# Fitting a nanobody to a lipoprotein carrier

The outer-membrane lipoprotein carrier protein poses a mixed chemical problem: its site combines oily and aromatic side chains with charged and polar ones. A binder has to cover nonpolar surface without stranding polar groups away from water. Every structure here, and every gain, loss or neutral effect, is a computational estimate rather than a measurement.

Target sequence: MFVLKARHLMAAGLVSLAAWSAGAQAGAIEQLNAFVSNVTTARGEFVQRQVKGGANGSPLRVAGTSSGDFTFSRPGRFVWRYLKPYEQQLSADGQMLYIYDKDLSQVTERKLDASLGSSPAAILFGSNDLAKNFVLKEGGTKDGIDWVELTPKAKDTQFERVAIGFRAGELEGMELRDAFGNTTLLTFSHIQKNPQLPASAFRFVPPKGADVIKQ

Starting nanobody: EVQLVESGGGLVQPGGSLRLSCAASGFTFSRYVMSWVRQAPGKGLEWIGRIKTGGSTDYNPSLKSLVTISRDNSKNTLYLQMNSLRAEDTATYYCAKDVFAHPTPFFGLTMDYWGQGTTVTVSS

Predicted structure:
């Protein structure tokens, strides 16, 4: 019924192109390193699309879409919230990761280091020294987006490839290919760089009635 | 330590049925989402489906009519029932302990512990 929200999307991205022409001169590795070095805290929104196809020239198809928001304070503190079509929250306080699955009424507690590891999240939420944990390679430019490919140095990861895209120095999205051959596209929007965040921003308290499972 | 041991694989004729089992230990089985995954020879991993703590299931749409996942929390056992098997269903079948109720690829794969697998061969 209300699918007309497409009319509101257009204006958000237009002005940023003019402001960031200097960033368009740098390769994607330089844009990623600048982002990691200059952005210690952030908040923003994301859309996650699971896709099929694309192998051997076949068309890409969207198999699922979810969206939400995030806040982080690098390293190791973040809140990542899936809001549509389901509610799921991942919160890290620097030591522990809390995974709240609302439709299961369940909270899982894990040590952050064991969970973050070589995952794509470690690129945004981990330490500033990306080259310690990843091999970085320029992935080229497509449609005004400069891509850097990241391969984890750790063996036996569940990911084959991670790519991060920048448009004129601004974080645009990520492409994630897992060991199952699935590709996921993340698109970021409304990023606020280096906001002041209250100390409580990364404190997680399990909701009443949720089962708490410690790992 | 988390352990997952699959069993019930073997040779089966096309059109046949097979039930795989996965014995779980080292964690509170009833509190975790569990998945089945397979890998055909020379192919990548293919997610089959999962069963959530309340017993509801999600399946790979391409396999939904062929498989049923169930669990018996009193025996710490996960099951995969497969029917109308075809040669293309020849694969090693793995059970896995899932971390998340929904796909969270930004934080890695949803399955953090895997069994050694059991092999199913479908041939005449």
């Amino acid at each position: 019924m209300f699918v007309l929200k497409a009319r509101h999307l257009m204006a958000a991205g237009l002005v940023s192109l003019a402001a960031w022409s200097a960033g368009a001169q740098a390769g994607a590795i330089e844009q990623l390193n600048a982002f990691v070095s200059n952005v210690t805290t952030a908040r923003g929104e994301f859309v996650q699309r699971q896709v099929k196809g694309g192998a051997n020239g076949s068309p890409l198809r969207v198999a699922g879409t979810s969206s939400g928001d995030f806040t982080f304070s690098r390293p190791g503190r973040f809140v990542w919230r899936y809001l549509k079509p389901y509610e799921q929250q991942l919160s890290a306080d620097g030591q522990m990761l809390y995974i709240y699955d609302k439709d299961l009424s369940q909270v899982t507690e894990r040590k952050l280091d064991a969970s973050l590891g070589s995952s794509p999240a470690a690129i945004l939420f981990g330490s500033n020294d990306l080259a310690k944990n990843f091999v970085l390679k320029e992935g080229g430019t497509k449609d005004g987006i400069d891509w850097v490919e990241l391969t984890p140095k750790a063996k036996d990861t569940q990911f084959e490839r991670v790519a991060i895209g920048f448009r004129a120095g601004e974080l645009e999205g990520m492409e994630l290919r897992d060991a199952f051959g699935n590709t996921t596209l993340l698109t970021f929007s409304h990023i606020q760089k280096n906001p002041q965040l209250p100390a409580s921003a990364f404190r997680f308290v399990p909701p009443k009635g949720a089962d708490v499972i410690k790992q | 330590e988390v352990q997952l041991v699959e069993s019930g694989g073997g040779l089966v004729q096309p059109g046949g049925s097979l039930r795989l089992s996965c014995a779980a230990s080292g964690f509170t089985f009833s509190r975790y989402v569990m998945s089945w995954v397979r890998q055909a020879p020379g192919k990548g991993l293919e997610w089959i489906g999962r069963i959530k703590t309340g017993g509801s299931t999600d399946y790979n749409p391409s396999l939904k009519s062929l498989v049923t996942i169930s669990r018996d929390n009193s025996k710490n056992t996960l099951y995969l029932q497969m029917n109308s098997l075809r040669a293309e269903d020849t694969a090693t079948y793995y059970c896995a302990k899932d971390v998340f109720a929904h796909p969270t690829p930004f934080f890695g794969l949803t399955m953090d512990y895997w069994g050694q697998g059991t092999t199913v061969t479908v041939s005449s």

Numbering runs sequentially along each chain, not by an antibody scheme. Residues belong to the binder unless labelled as the target's. Each trial mutates the baseline, the best design so far.

## Trial 1

Q: G108, in CDR3, only grazes target S119, P120 and F159. What does G108M do?

A: Predicted affinity is about the same, so the baseline stays. Methionine packs against target P120, Q158, F159 and D178, but the added contact brings no evident benefit.

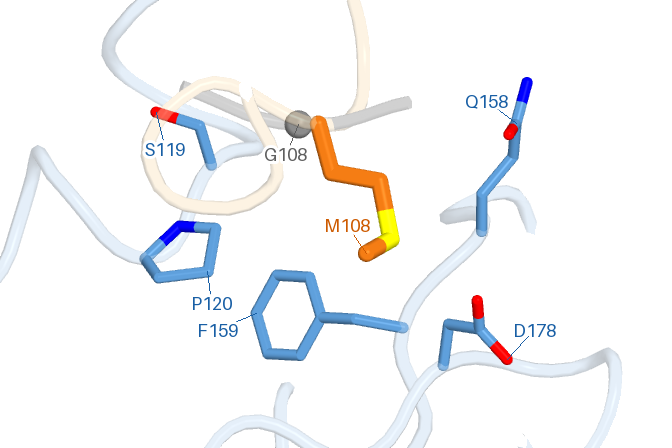
G108M near target P120, Q158 and F159, with the old side chain gray, the new orange and target residues blue. These views use one predicted model apiece and draw its polar contacts as dashes; the text counts only contacts that most of the models share.

## Trial 2

Q: F106 nestles among target W80, P120, A121, L124, F125, M174 and L186. How does F106V fare?

A: Computed binding holds level, and the mutation is not kept. Valine retains target W80, P120, A121 and L186, plus the backbone hydrogen bond with target A121, suggesting that the ring is dispensable.

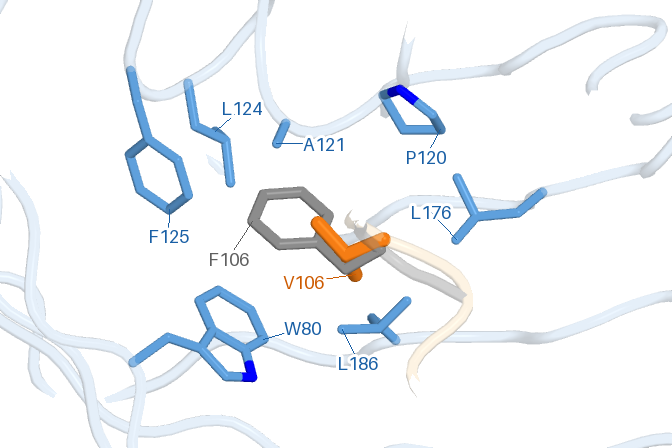
F106V with target W80, P120, A121 and L186.

## Trial 3

Q: P105 rests on target Q48 and T184, while F106 occupies its nonpolar pocket. What follows from P105Y with F106Y?

A: Predicted binding is weaker. No reliable pose emerges, so contacts cannot explain the loss.

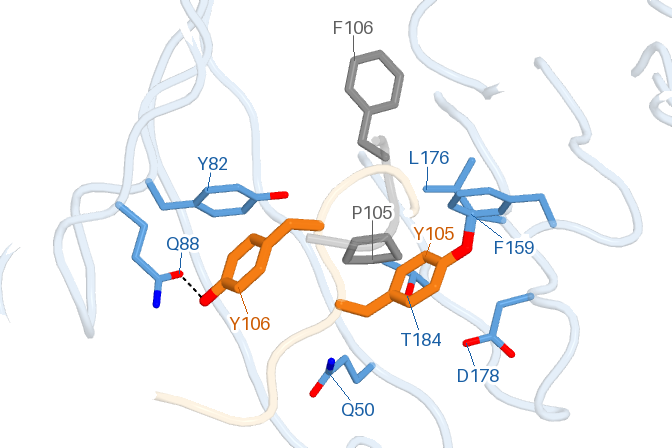
P105Y and F106Y with target Y82, L176 and T184.

## Trial 4

Q: K97 brushes target Q215, F107 contacts target F78, W80, L90, A121 and F125, and G108 skims target S119, P120 and F159. What about K97N, F107Y and G108D?

A: Computed binding goes down, and the pose is uncertain. Placing polar groups near oily surface may be costly, but no single mutation can be blamed.

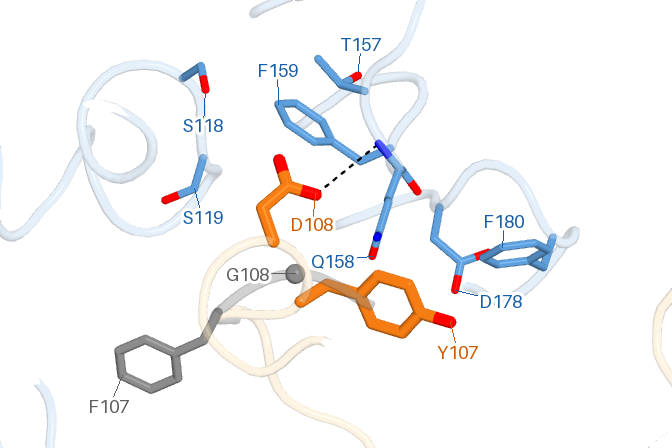
F107Y and G108D with target S119, Q158 and F159.

## Trial 5

Q: P103's backbone hydrogen-bonds to target Y86, and F107 meets the target's aromatic cluster. How do P103N and F107I compare?

A: The score is roughly unchanged, so the starting design remains the baseline. N103 hydrogen-bonds to target Q88, while I107 retains only target L90 and A121. Gains and losses may cancel.

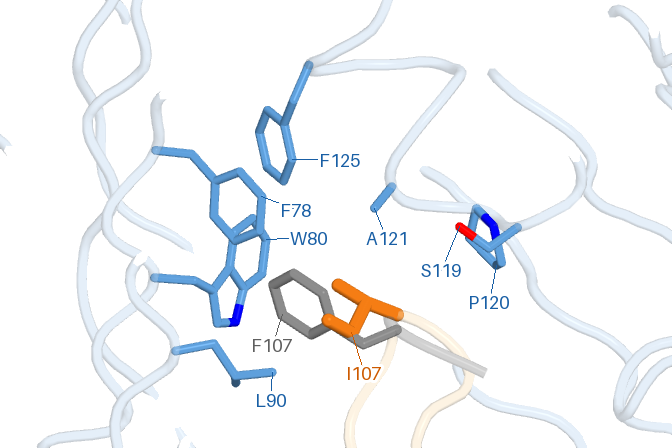
F107I with target F78, W80, L90 and A121.

## Trial 6

Q: F106 sits against target W80 and its neighbours, while L109 has no steady partner. What do F106L and L109W do?

A: Predicted affinity increases, and both enter the baseline. Leucine preserves phenylalanine's contacts. W109 packs against target F180 and hydrogen-bonds through its backbone to target Q158, a plausible source of the gain.

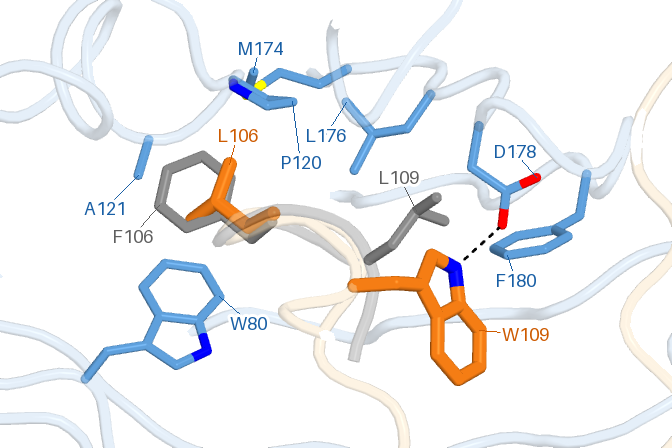
F106L and L109W with target W80, A121 and F180.

## Trial 7

Q: M111, in CDR3, leans on target F180. What is the effect of M111V?

A: The result is a predicted loss. Valine merely grazes target Q158, and W109 also loses target F180. The longer, flexible methionine may support this patch.

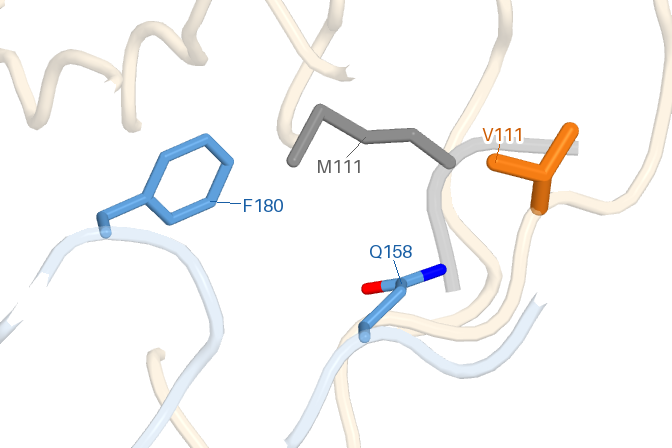
M111V with target Q158 and F180.

## Trial 8

Q: Y32, in CDR1, lightly touches target I213 and Q215, while A101 contacts target D101 and L104. What comes of Y32K with A101H?

A: Predicted binding hardly moves, and neither is retained. K32 brushes target T108 and Q215, and H101 keeps alanine's packing partners, so both positions appear tolerant in this pose.

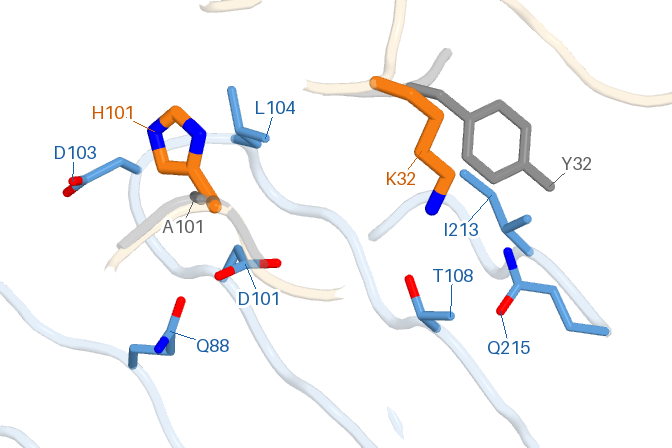
A101H and Y32K with target D101, L104 and Q215.

## Trial 9

Q: W109 engages target Q158 and F180. What happens on reverting it with W109L?

A: Predicted affinity decreases. Leucine gives up both partners and only skims target R110 and S115. This isolates position 109 and supports tryptophan's contribution in trial 6.

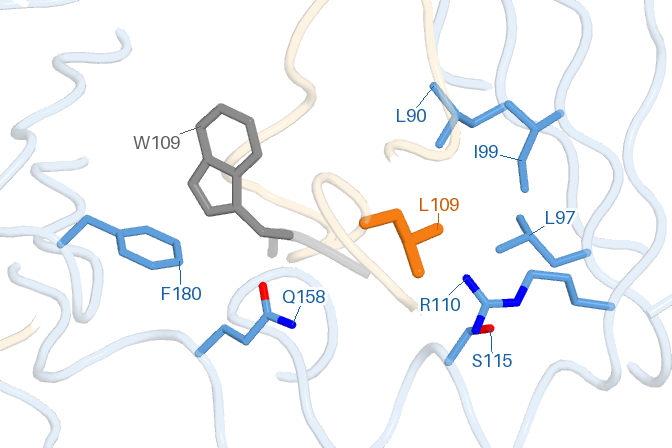
W109L with target R110, S115, Q158 and F180.

## Trial 10

Q: In CDR3, V99 grazes target I99, D101 and R110, F100 contacts target L90 and I99, and T104 meets target Y82. How do V99A, F100L and T104V fare?

A: A large predicted gain makes this the baseline. The pose shifts: A99 packs against target I99 and forms a backbone hydrogen bond to target Q106. L100 meets target Q88, I99 and D101, V104 spans target Y82 and L90, and CDR1 reaches target L104. Smaller side chains may let the loop reseat while valine suits its oily neighbours, but their contributions cannot be separated.

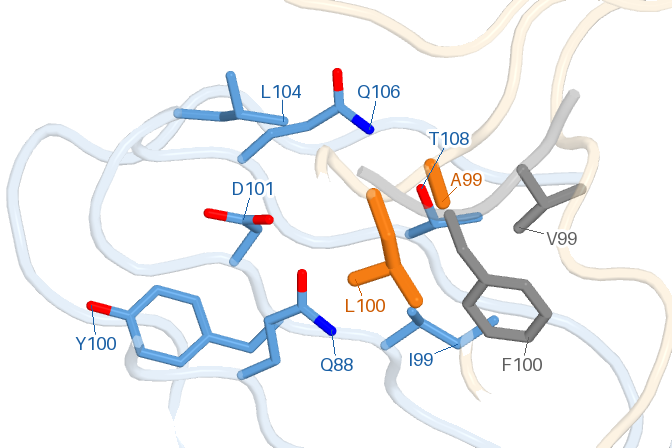
F100L and V99A with target Q88, I99, D101 and Q106.

## Trial 11

Q: D58, in CDR2, touches target F180 and hydrogen-bonds to target N182, while F107 still meets the aromatic cluster. What do D58S and F107Y do?

A: The variant is inferior by the score. S58 scarcely reaches target N182. Y107 leaves target F78, W80 and F125 and hydrogen-bonds to target R110 and S115. Its hydroxyl may draw the ring toward polar partners, though either mutation could cause the loss.

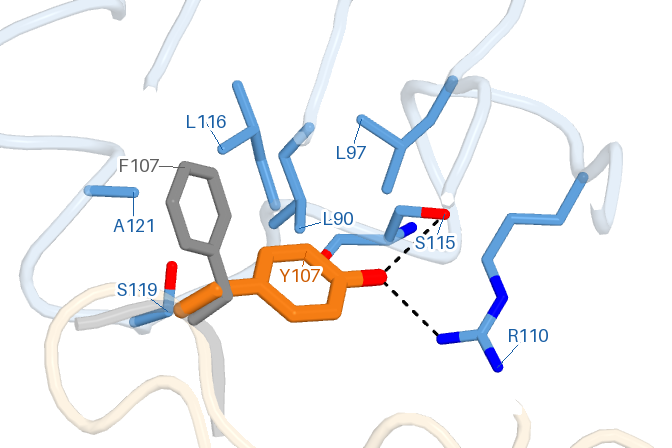
F107Y with target L90, L97, R110 and S115.

## Trial 12

Q: Y32 now contacts target L104 and Q106, A101 engages target D101 and L104, and P103 lacks a steady partner. What about Y32A, A101T and P103G?

A: Computed binding goes down. A32 has no lasting contact, T101 hydrogen-bonds to target Q88, and G103's backbone bonds to target Q50. Lost tyrosine packing or a floppier loop may outweigh the new bonds.

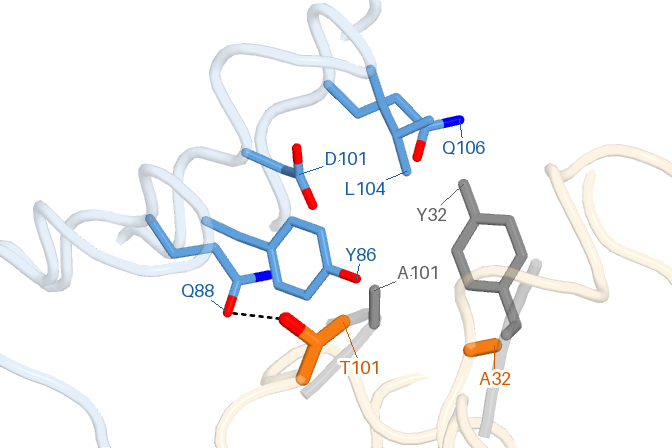
A101T and Y32A with target Q88, L104 and Q106.

## Trial 13

Q: R31, in CDR1, hydrogen-bonds to the backbone of target D103 and lies against target L104. How does R31K compare?

A: Predicted binding is stronger, and lysine is carried forward. It keeps only target L104, while R50 gains a salt bridge with target D178. The local contacts do not explain the gain, which may be indirect.

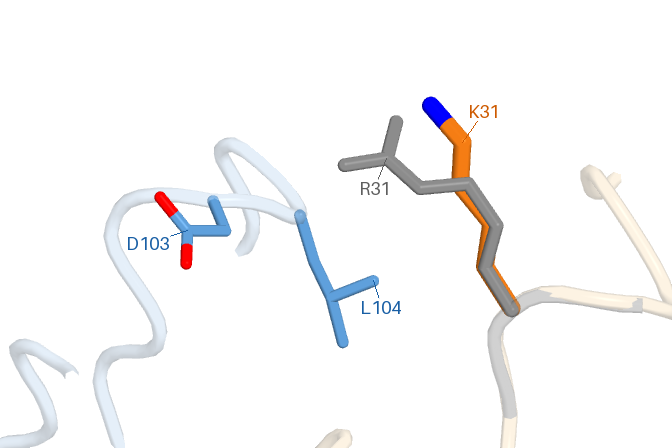
R31K with target D103 and L104.

## Trial 14

Q: G54, in CDR2, makes no steady target contact. What does G54D do?

A: The computed effect is neutral, so glycine stays. Aspartate also finds no partner, probably being too distant to matter.

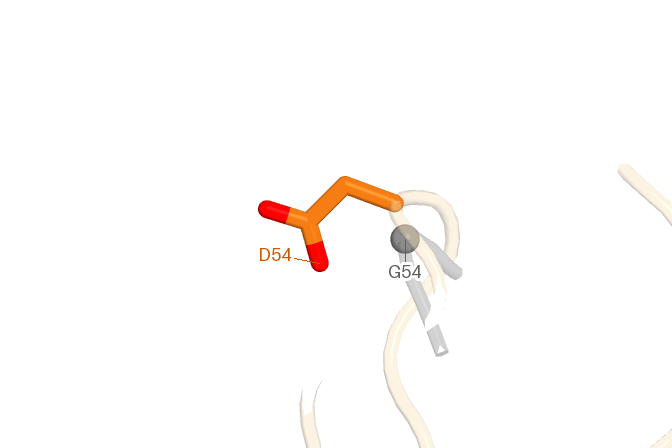
G54D, with no target residue close enough to draw.

## Trial 15

Q: V104 contacts target Y82 and L90, and G108 grazes target Q158. What follows from V104I with G108S?

A: Computed binding goes up, and both join the baseline. I104 keeps the same partners, while S108 and framework W47 settle against target Q158. Either small enlargement could improve the fit.

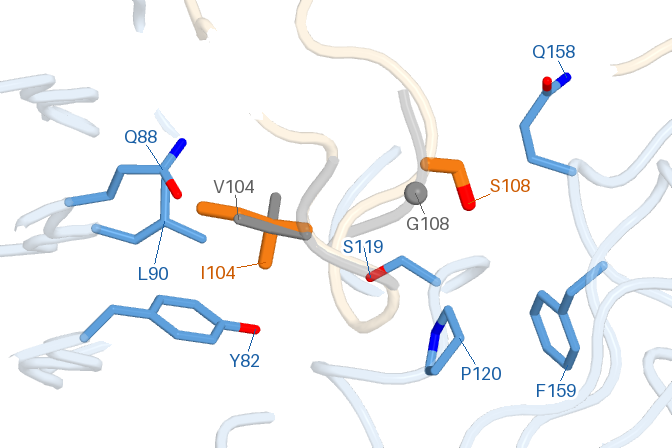
V104I and G108S with target Y82, L90 and Q158.

## Trial 16

Q: R50, in CDR2, pairs with target D178 and touches target F180, while L106 contacts target W80, P120, A121, L176 and L186. How do R50K and L106Y fare?

A: Predicted affinity decreases sharply. K50 keeps target F180 but loses the salt bridge. Y106 leaves target W80 and hydrogen-bonds to the backbone of target M174, L176 and T184. Burying a hydroxyl, breaking the charge pair, or both may be responsible.

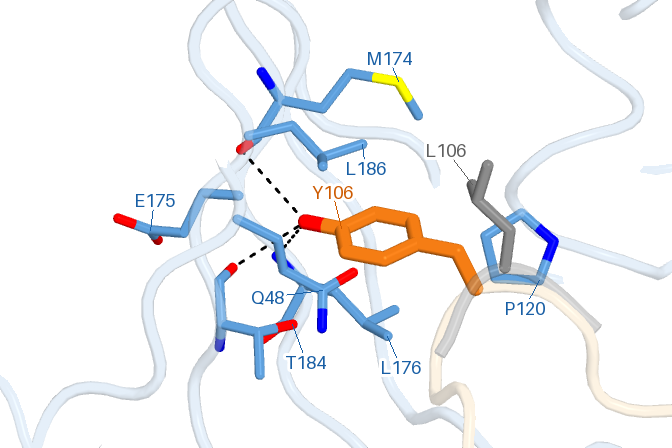
L106Y with target M174, L176 and T184.

## The final design

The best design comes from trial 15, with predicted binding far stronger than at the start. It carries R31K, V99A, F100L, T104I, F106L, G108S and L109W.

Final sequence: EVQLVESGGGLVQPGGSLRLSCAASGFTFSKYVMSWVRQAPGKGLEWIGRIKTGGSTDYNPSLKSLVTISRDNSKNTLYLQMNSLRAEDTATYYCAKDALAHPIPLFSWTMDYWGQGTTVTVSS

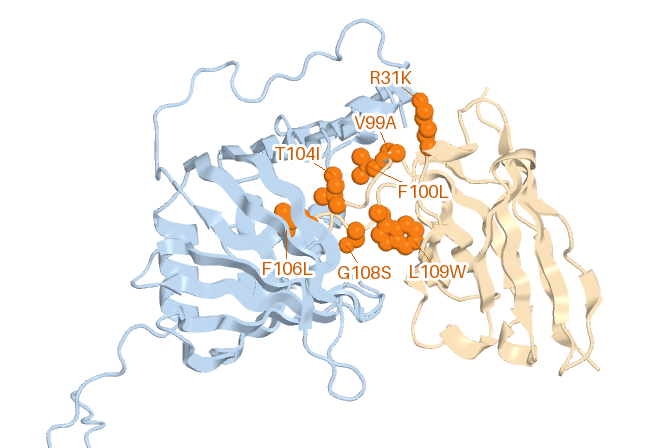
The final complex, with the target pale blue, the binder pale orange and side chains that differ from the start as orange spheres.

## What this target wants

The predictions favor a nonpolar CDR3 core: I104 against target Y82 and L90, L106 beside target W80 and A121, and F107 against target F78 and L90. Aromaticity seems optional at 106, where valine is tolerated, and perhaps at 107. Compact A99 and L100 are favored as a group with an aliphatic residue at 104.

Around this core, the predictions prefer tryptophan to leucine at 109, methionine to valine at 111, and lysine to arginine at 31. Small, polar S108 fits beside target Q158. Polar links complete the modelled interface: Y32 to target Q106, R50 to target D178, D58 to target N182, and D112 to target Q106 and T108.

Tyrosine at 106 or 107 looks best avoided: every variant carrying it shows a predicted loss, although always alongside other mutations. New hydrogen bonds alone do not ensure a predicted gain, particularly when nonpolar packing is given up.